Designing a minibinder against a Pseudomonadota toxin

The binder covers a surface of the toxin where a helical stretch bearing leucines, an arginine and a glutamate lies beside a strand bearing phenylalanine, proline and histidine. Neighbouring loops add glycines and more positive charge. The target is a toxin from Pseudomonadota, possibly just one domain of it, and the binder has 83 residues.

Target sequence: MSTFRLTADAKNDLVEIRRYTLHQWGALQASTYLAELRSTFHLLAESPRLGRARPDVAPGVLSFPHGGHVVYYQTRESVLIVFAVLHKSMVPESHLTSRSPE

Starting binder: GLSKEELKELIRKNRADMIKAYVELIRLLEEKAKEGKEDSKVVEEIISILQDLMDEVYYNSEDGAFEVFAELLRFLIRRFRRQ

Co-folded model of the target and the binder:
């Protein structure tokens, strides 16, 4: 099974998503949404080409939609690196310029 | 017609069906290129177009769009599986 890793920034994104979904929908729905996100990370690790190329963000970056969010990732040989999970309404340039995709 | 909850569930199901078809087609195209059964440059162009279309359809979220795209994807799956 292919593996994935989350950067510190991506982990913080998930913490914020959990806080928002918990407040908006309650614990069950928040837990379900985060479990579904983890399944998407596994899927992308197995099939990295599912995402769209995002050279506007940086060379080698891909994105894939999940619910109201967009998963930003890149591959390093056999490991998928998720470096952001942003709400679809966020402009990636303004939110990703200070992040390391590695 | 449909209740608000029933409509939400129908939209979710149609999107999931579309995603399933999309995943299947991308994997099939990669497999065909690796096996040398399709020109790798042609496969790359097709995958690129599908990636862009999937992103556009997903964010446009109109119910009919998921169903139409899924139907197209299944048609292409049958065409590439003919061997």
């Amino acid at each position: 099974m292919s593996t994935f890793r989350l950067t510190a920034d991506a982990k913080n994104d998930l913490v914020e998503i959990r806080r928002y979904t918990l407040h908006q929908w309650g614990a069950l729905q928040a837990s379900t949404y985060l479990a579904e996100l983890r399944s998407t990370f596994h899927l992308l690790a197995e099939s990295p080409r599912l995402g769209r190329a995002r050279p506007d963000v940086a060379p080698g970056v891909l994105s894939f939609p999940h619910g109201g969010h967009v998963v930003y990732y890149q591959t390093r040989e056999s490991v998928l690196i998720v470096f952001a999970v942003l709400h679809k309404s966020m402009v990636p340039e303004s939110h990703l310029t200070s992040r390391s995709p590695e | 017609g449909l209740s608000k909850e029933e409509l939400k569930e129908l939209i979710r199901k149609n999107r999931a069906d579309m995603i399933k078809a999309y995943v299947e087609l991308i994997r099939l195209l990669e497999e065909k290129a690796k096996e040398g059964k399709e020109d790798s440059k042609v496969v790359e162009e097709i995958i690129s177009i599908l990636q862009d279309l999937m992103d556009e359809v997903y964010y446009n979220s109109e119910d009919g769009a998921f169903e139409v795209f899924a139907e197209l994807l299944r048609f292409l799956i049958r065409r590439f599986r003919r061997q």

All structures and binding effects here are model predictions, so experiments might show something different.

The binder's first helix meets the target's Leu43, Glu46, Ser47, Arg49 and Leu50. Its second helix runs from the target's Arg49, Gly51 and Arg52 across Phe64, Pro65, His66 and Gly67 to Val70 and Lys88. Each step makes substitutions in the binder and is compared with the parent sequence, the best design up to that point.

If I introduce p.Glu30Asp, does predicted binding go down?

Result: Yes, it drops sharply, and the parent sequence stays. Glu30 rests against the target's Arg49, and the shorter Asp30 adds a salt bridge to it. However, the binder's Tyr22 loses its hold on the target's Leu50, and the binder's Arg27 loses its hydrogen bond to the target's Ser47. Those losses seem to outweigh both the bridge and new contacts with the target's Trp25 and Gly67.

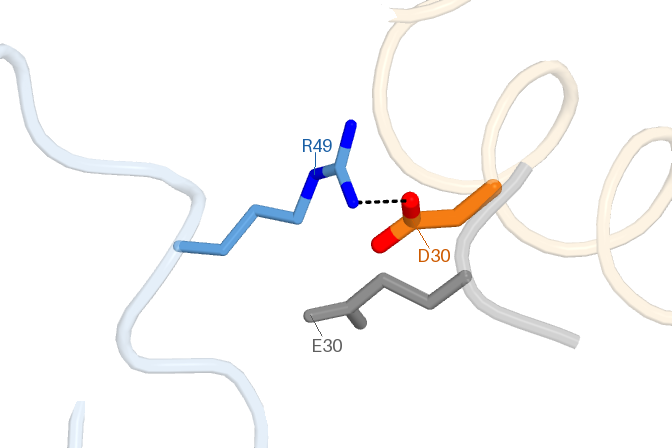
Binder substitution p.Glu30Asp beside target Arg49, with the old side chain gray, the new one orange and target residues blue. In every panel, a dashed line is a polar contact in that particular model; the text goes by what most predictions agree on, which may be fewer bonds.

Does p.Tyr59Ala make this binder stickier to the target in the model?

Result: No, less sticky, so it is dropped. Tyr59 lies against the target's Pro65, Val70 and Lys88, whereas alanine has no lasting contact. The lost nonpolar surface may explain the cost in this parent sequence.

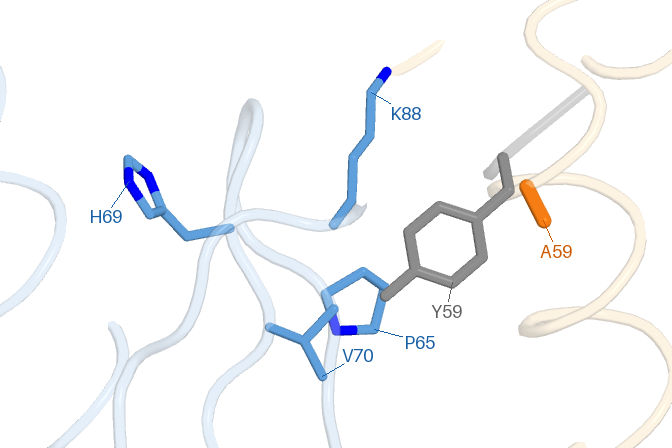
Substitution p.Tyr59Ala with target Pro65, His69, Val70 and Lys88.

What is the predicted verdict on p.Ile19Phe/p.Val23Trp?

Result: Strongly detrimental, and neither is kept. In the parent sequence, Ile19 makes no regular contact, while Val23 nestles against the target's Leu43 and Leu50. With both aromatic rings present, the model cannot place the binder reliably. Crowding is plausible, but neither substitution can be singled out.

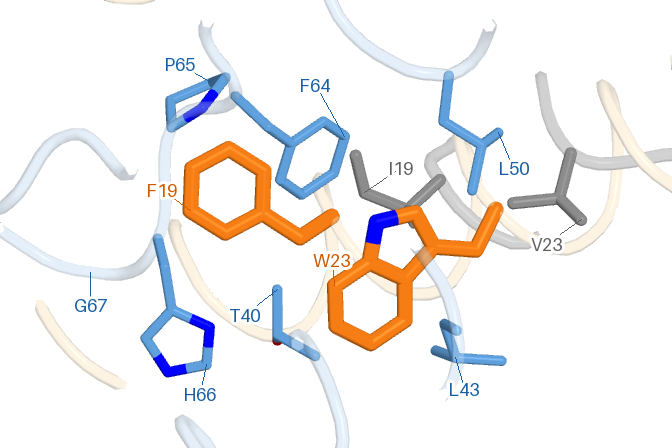
Substitutions p.Ile19Phe/p.Val23Trp with target residues including Leu43, Leu50, Phe64 and Pro65.

What happens to modelled binding if we go with p.Asn60Leu?

Result: It gets much weaker, so Asn60 stays. Neither side chain engages the target consistently, and contacts do not explain the loss. Asparagine often helps terminate a helix, so an effect on the binder's own shape is one possibility.

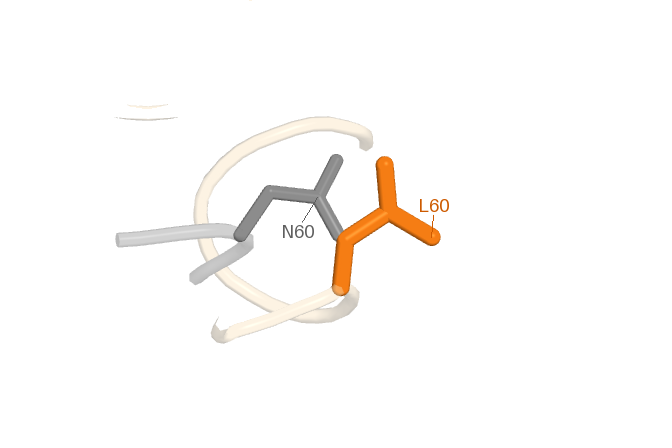
Substitution p.Asn60Leu, with no target residue close enough to draw.

If I introduce p.Glu44Asp, is binding expected to go down?

Result: No, it goes up, and this variant becomes the parent sequence. Both Glu44 and Asp44 form a salt bridge with the target's Arg49, so the contacts alone do not account for the gain. Aspartate is one carbon shorter and may hold the charge in a better position with less flexibility.

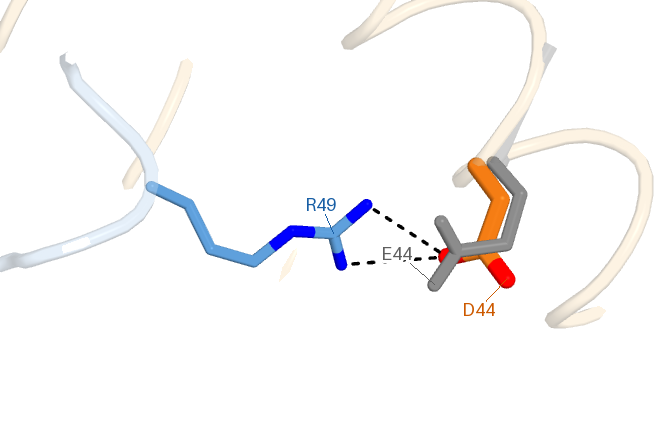
Substitution p.Glu44Asp beside target Arg49.

With Asp44 in place, does p.Tyr59Ala make the modelled binder stickier?

Result: No, about equally sticky, and Tyr59 is retained. Alanine again gives up the contacts with the target's Pro65, Val70 and Lys88, this time without a clear penalty. The ring's contribution therefore appears modest or dependent on the rest of the sequence.

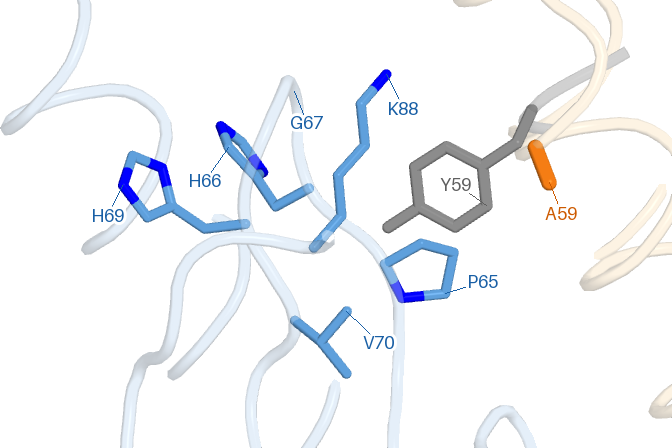
Substitution p.Tyr59Ala with target residues including Pro65, Val70 and Lys88.

What is the computed verdict on p.Lys8Tyr?

Result: Detrimental, so Lys8 remains. This first-helix position has no persistent contact with the target as either lysine or tyrosine. The substitution trades a positive charge for a ring, but the interface offers no explanation for the decline.

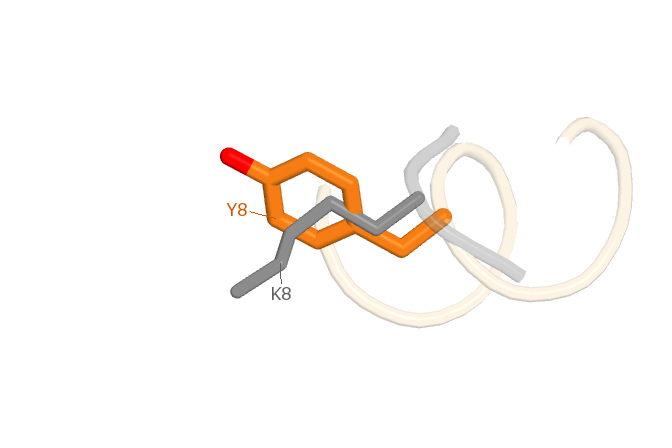
Substitution p.Lys8Tyr, with no target residue near enough to appear.

What happens to predicted binding if we go with p.Val23Leu/p.Asp44His?

Result: It weakens greatly, and the pair is discarded. No dependable bound arrangement emerges. Leucine lengthens the side chain facing the target's Leu43 and Leu50, while histidine removes the negative charge paired with the target's Arg49. Either could be responsible.

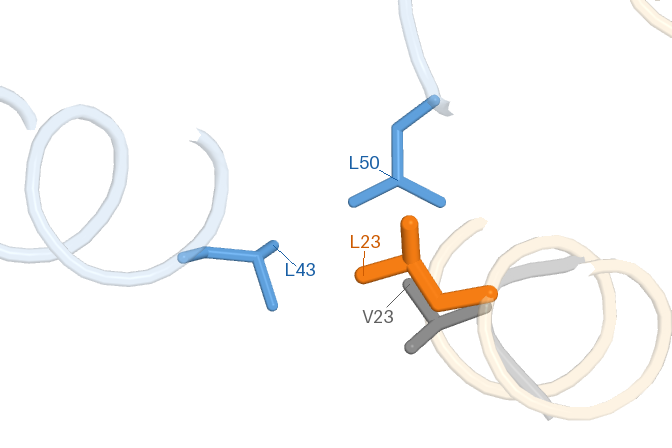
Substitution p.Val23Leu near target Leu43 and Leu50, with the variant laid onto the earlier design's pose.

If I introduce p.Gln51Trp/p.Tyr58Trp, does computed binding go down?

Result: Yes, steeply, and the parent sequence stands. Gln51 hydrogen-bonds to the target's backbone at Arg49 and Gly51. Trp51 bonds at Leu50 and Gly51 instead and spreads onto the target's Phe64 and Pro65, which the binder's Met54 no longer touches. Trp58 keeps the target's Pro65 but loses Tyr58's contact with His66 and backbone bond to Gly67. Together, the larger rings seem to displace existing contacts as they make their own.

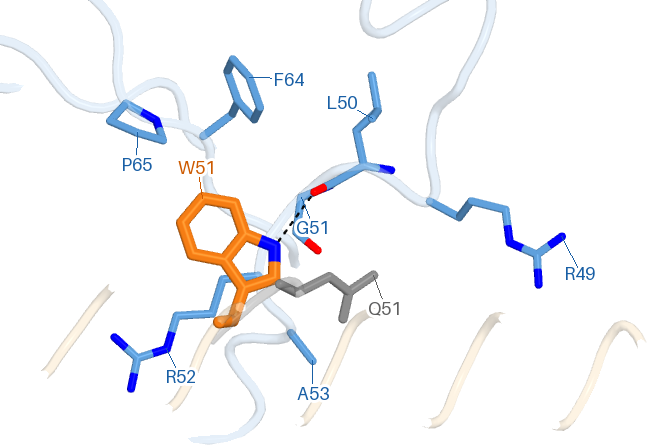
Substitution p.Gln51Trp with target Arg49 through Ala53, Phe64 and Pro65.

Is p.Arg15Glu predicted to make this binder stickier?

Result: No, far less sticky, so Arg15 stays. The arginine has no settled partner, whereas Glu15 hydrogen-bonds to the target's backbone at Gly67 and Gly68. The binder also moves, and its Tyr22, Gln51 and Met54 stop resting against the target's Leu50, Gly51 and Phe64, respectively. The new bonds apparently come at the price of a poorer overall fit.

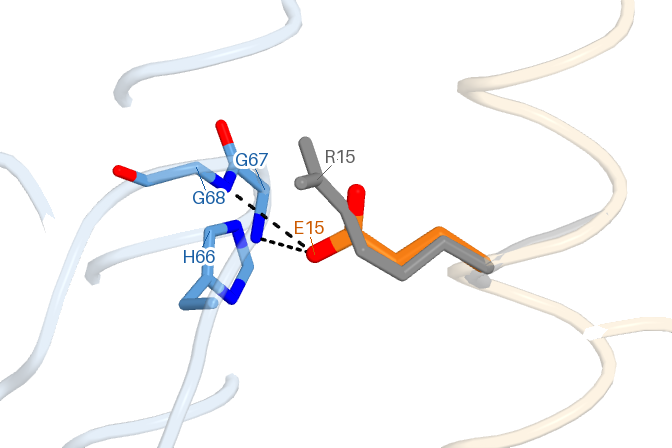
Substitution p.Arg15Glu near target His66, Gly67 and Gly68, with the old binder laid onto the new pose.

What is the model's verdict on p.Val23Ile/p.Asp44Gln?

Result: Strongly detrimental, and both are set aside. Ile23 keeps valine's contacts with the target's Leu43 and Leu50 and adds Phe64, but neutral Gln44 loses the salt bridge to the target's Arg49. The binder settles differently, its Tyr22 leaving the target's Leu50 and its Ile26 leaving Arg49. The missing charge is a reasonable suspect, though the extra bulk at position 23 may contribute.

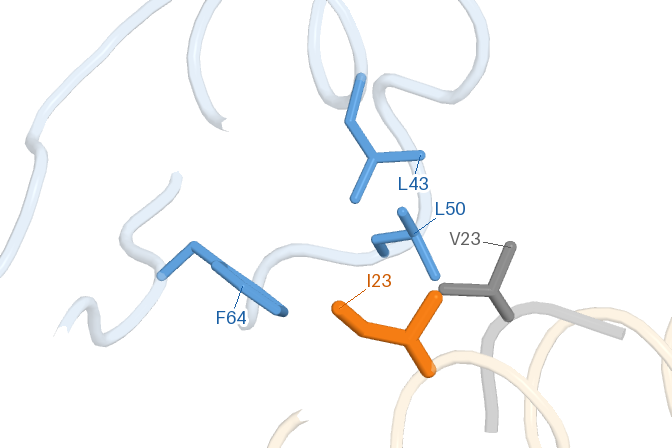
Substitution p.Val23Ile with target Leu43, Leu50 and Phe64.

What is expected to happen to binding if we go with p.Tyr22Phe/p.Ile26Leu?

Result: It becomes much weaker, so neither is carried forward. The binder's placement turns uncertain. Phenylalanine lacks the hydroxyl with which Tyr22 can bond to the backbone of the target's Leu50, and leucine branches differently from Ile26, which sits against the target's Arg49 and Leu50. That even this conservative pair costs so much suggests a close fit here.

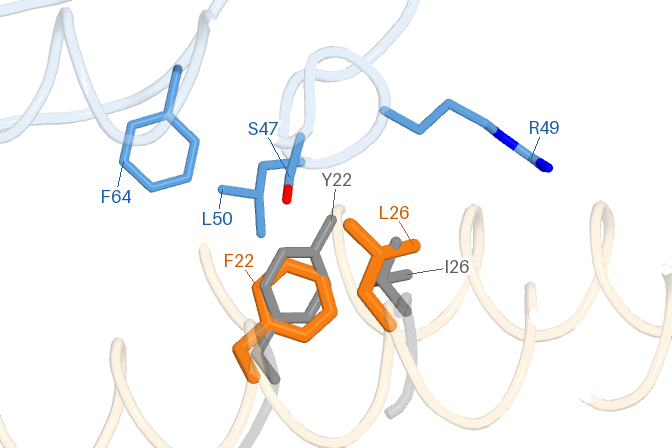
Substitutions p.Tyr22Phe/p.Ile26Leu with target Ser47, Arg49, Leu50 and Phe64.

If I introduce p.Tyr58Ala/p.Tyr59Glu, does modelled binding go down?

Result: Yes, it drops, and both tyrosines stay. Ala58 still touches the target's Pro65 but loses His66 and the backbone bond to Gly67. Glu59 only grazes the target's Lys88 and gives up Pro65 and Val70. Since this parent sequence tolerates Ala59, the cost may come from losing Tyr58, from adding the charge, or from removing both rings at once.

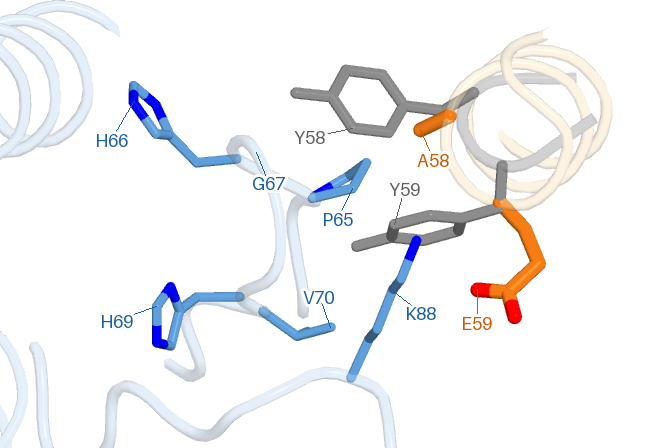
Substitutions p.Tyr58Ala/p.Tyr59Glu with target residues including Pro65, His66, Gly67, Val70 and Lys88.

Does p.Tyr22Leu/p.Glu30Tyr make this binder stickier in the prediction?

Result: No, much less sticky, and the parent sequence is unchanged. The model finds no convincing way to seat the binder. Leucine cannot reproduce Tyr22's hydrogen bond to the target's Leu50, and Tyr30 replaces an acid beside the target's Arg49 with a bulky neutral ring. Their effects cannot be separated.

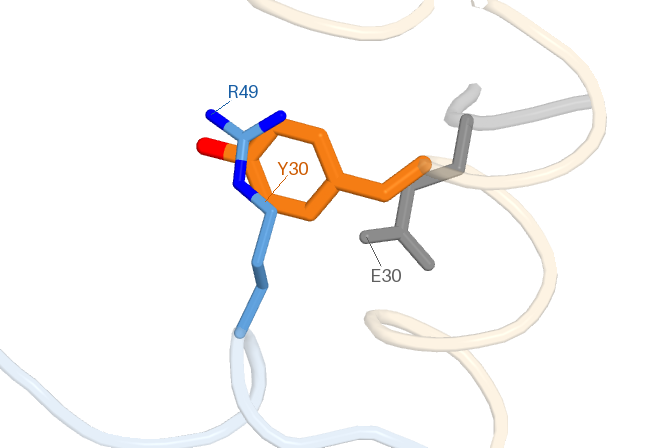
Substitution p.Glu30Tyr beside target Arg49, with the variant overlaid on the earlier design's pose.

What is the predicted verdict on p.Ile47Lys?

Result: Strongly detrimental, so Ile47 is kept. Isoleucine gives the target's Arg49 a nonpolar surface to lie against. Lysine hydrogen-bonds to that residue's backbone but brings two positive charges together. The binder slides, and its Tyr22 and Ile26 lose the target's Leu50 and Arg49, respectively. Repulsion is a likely cause.

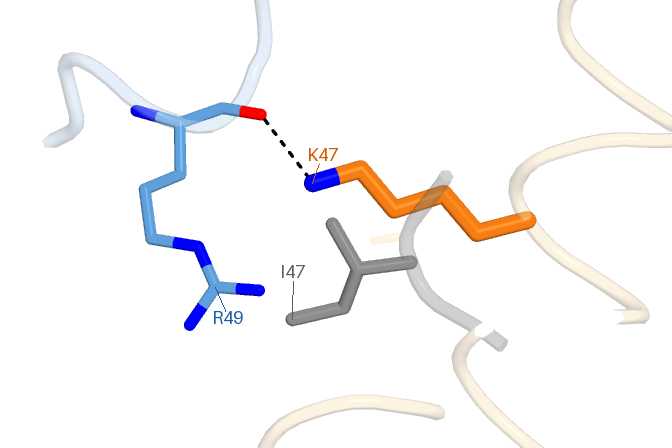
Substitution p.Ile47Lys beside target Arg49.

What happens to computed binding if we go with p.Glu30Leu/p.Tyr58His?

Result: It falls a long way, and the pair is dropped. The predicted complex is too uncertain to read contacts from. Leucine removes a negative charge near the target's Arg49, while histidine is shorter than Tyr58 and may miss the backbone of the target's Gly67. Both ends of the interface change, so the cause stays open.

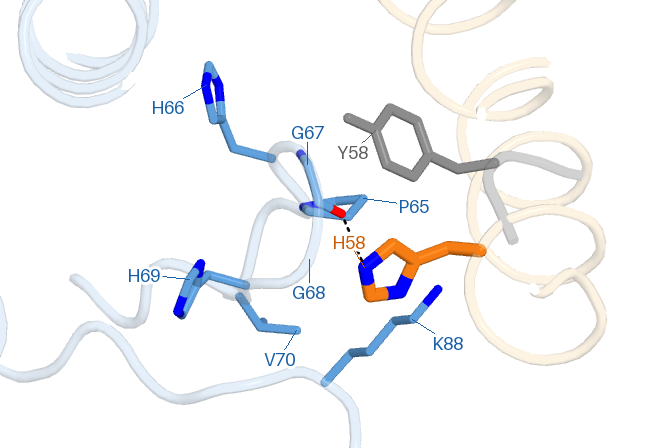
Substitution p.Tyr58His with target residues including Pro65, His66 and Gly67.

If I introduce p.Met54Tyr/p.Asp55Ala, does predicted binding go down?

Result: No, it goes up, and this variant becomes the parent sequence. Tyr54 takes over methionine's place against the target's Phe64 and Pro65, where a rigid ring may fit better than a flexible chain. Ala55 still touches the target's Arg52 but gives up Asp55's salt bridge, and alanine's preference for helices may compensate. The gain belongs to the pair, since neither is tested alone.

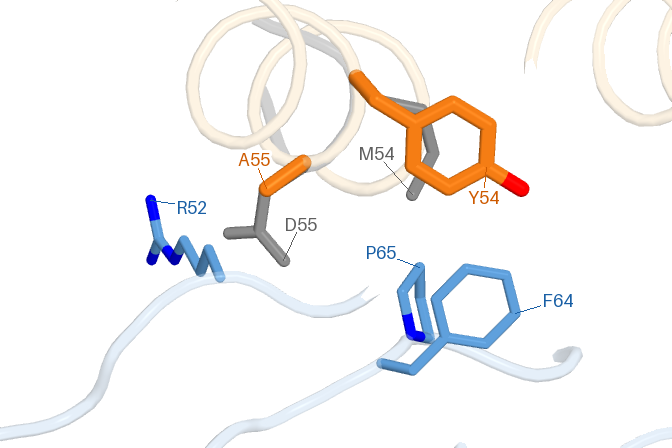
Substitutions p.Met54Tyr/p.Asp55Ala with target Arg52, Phe64 and Pro65.

Is p.Val23Phe/p.Gln51Asp expected to make this binder stickier?

Result: No, far less sticky, and neither is adopted. The binder has no well-defined position on the target. Phenylalanine may crowd the target's Leu43 and Leu50, where valine fits. Aspartate is shorter than Gln51 and lacks its amide donor, so it may be unable to keep the bonds to the target's backbone at Arg49 and Gly51.

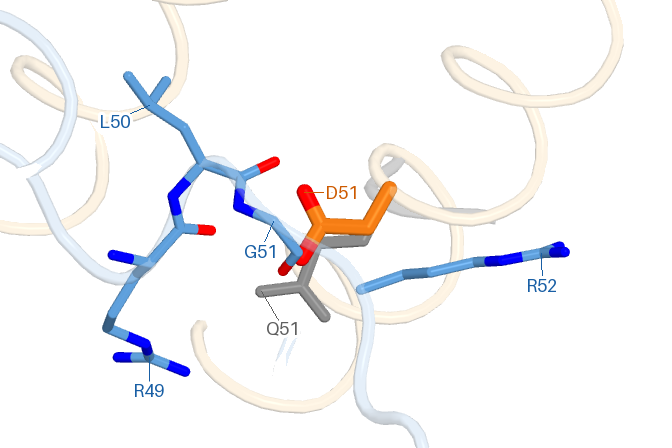
Substitution p.Gln51Asp near target Arg49, Leu50, Gly51 and Arg52, with the variant placed on the earlier design's pose.

What is the modelled verdict on p.Arg15Glu/p.Glu30Met?

Result: Strongly detrimental, so the parent sequence stays. The model settles on no trustworthy complex. Methionine removes the acid next to the target's Arg49, but Glu15 alone is already very costly in the previous parent sequence, so this step says little about Met30 itself.

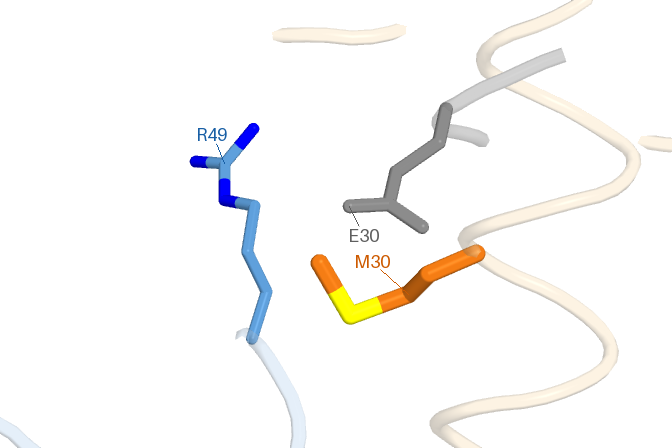
Substitution p.Glu30Met beside target Arg49, with the variant superposed on the earlier design's pose.

The best design overall carries p.Glu44Asp/p.Met54Tyr/p.Asp55Ala. It is predicted to bind better than the starting binder, and its interface is modelled with confidence.

Final binder: GLSKEELKELIRKNRADMIKAYVELIRLLEEKAKEGKEDSKVVDEIISILQDLYAEVYYNSEDGAFEVFAELLRFLIRRFRRQ

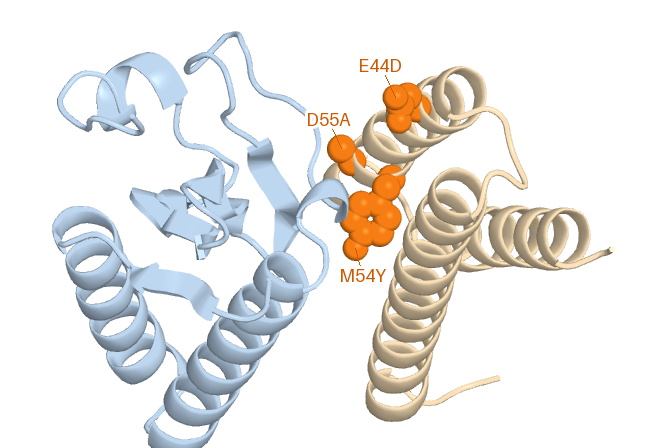
The whole final complex, with the target pale blue, the binder pale orange and side chains that differ from the start as orange spheres.

What does this target want from a binder?

The predictions favor surrounding the target's Arg49 with acidic and nonpolar side chains: Asp44 for the salt bridge, Glu30 alongside, and Ile26 and Ile47 against it. Shortening the acid helps at binder position 44 but hurts at position 30. Around the target's Leu43 and Leu50, the favored arrangement is a compact Val23, with Tyr22 reaching the Leu50 backbone. The binder's Gln51 supplies further backbone hydrogen bonds. Its Arg27 pairs with the target's Glu46 and bonds to Ser47, though no step tests it.

Over the target's Phe64, Pro65, His66 and Gly67, the predictions favor aromatic side chains: Tyr54, accompanied by Ala55, and Tyr58 with its hydrogen bond to the backbone. Tyr59 appears less essential, and a salt bridge to the target's Arg52 is dispensable, at least with Tyr54 present.

The predictions argue against a positive charge at binder position 47 and a negative one at position 15. Variants that enlarge Val23, remove the acid at position 30 or 44, or replace Tyr22, Gln51 or Tyr58 also fare poorly, although each carries a second substitution. Even Lys8 and Asn60, which lack regular target contacts, cannot be assumed free to change. Above all, the predictions disfavor gaining a new contact at the expense of the binder's fit around the target's Arg49 and Leu50.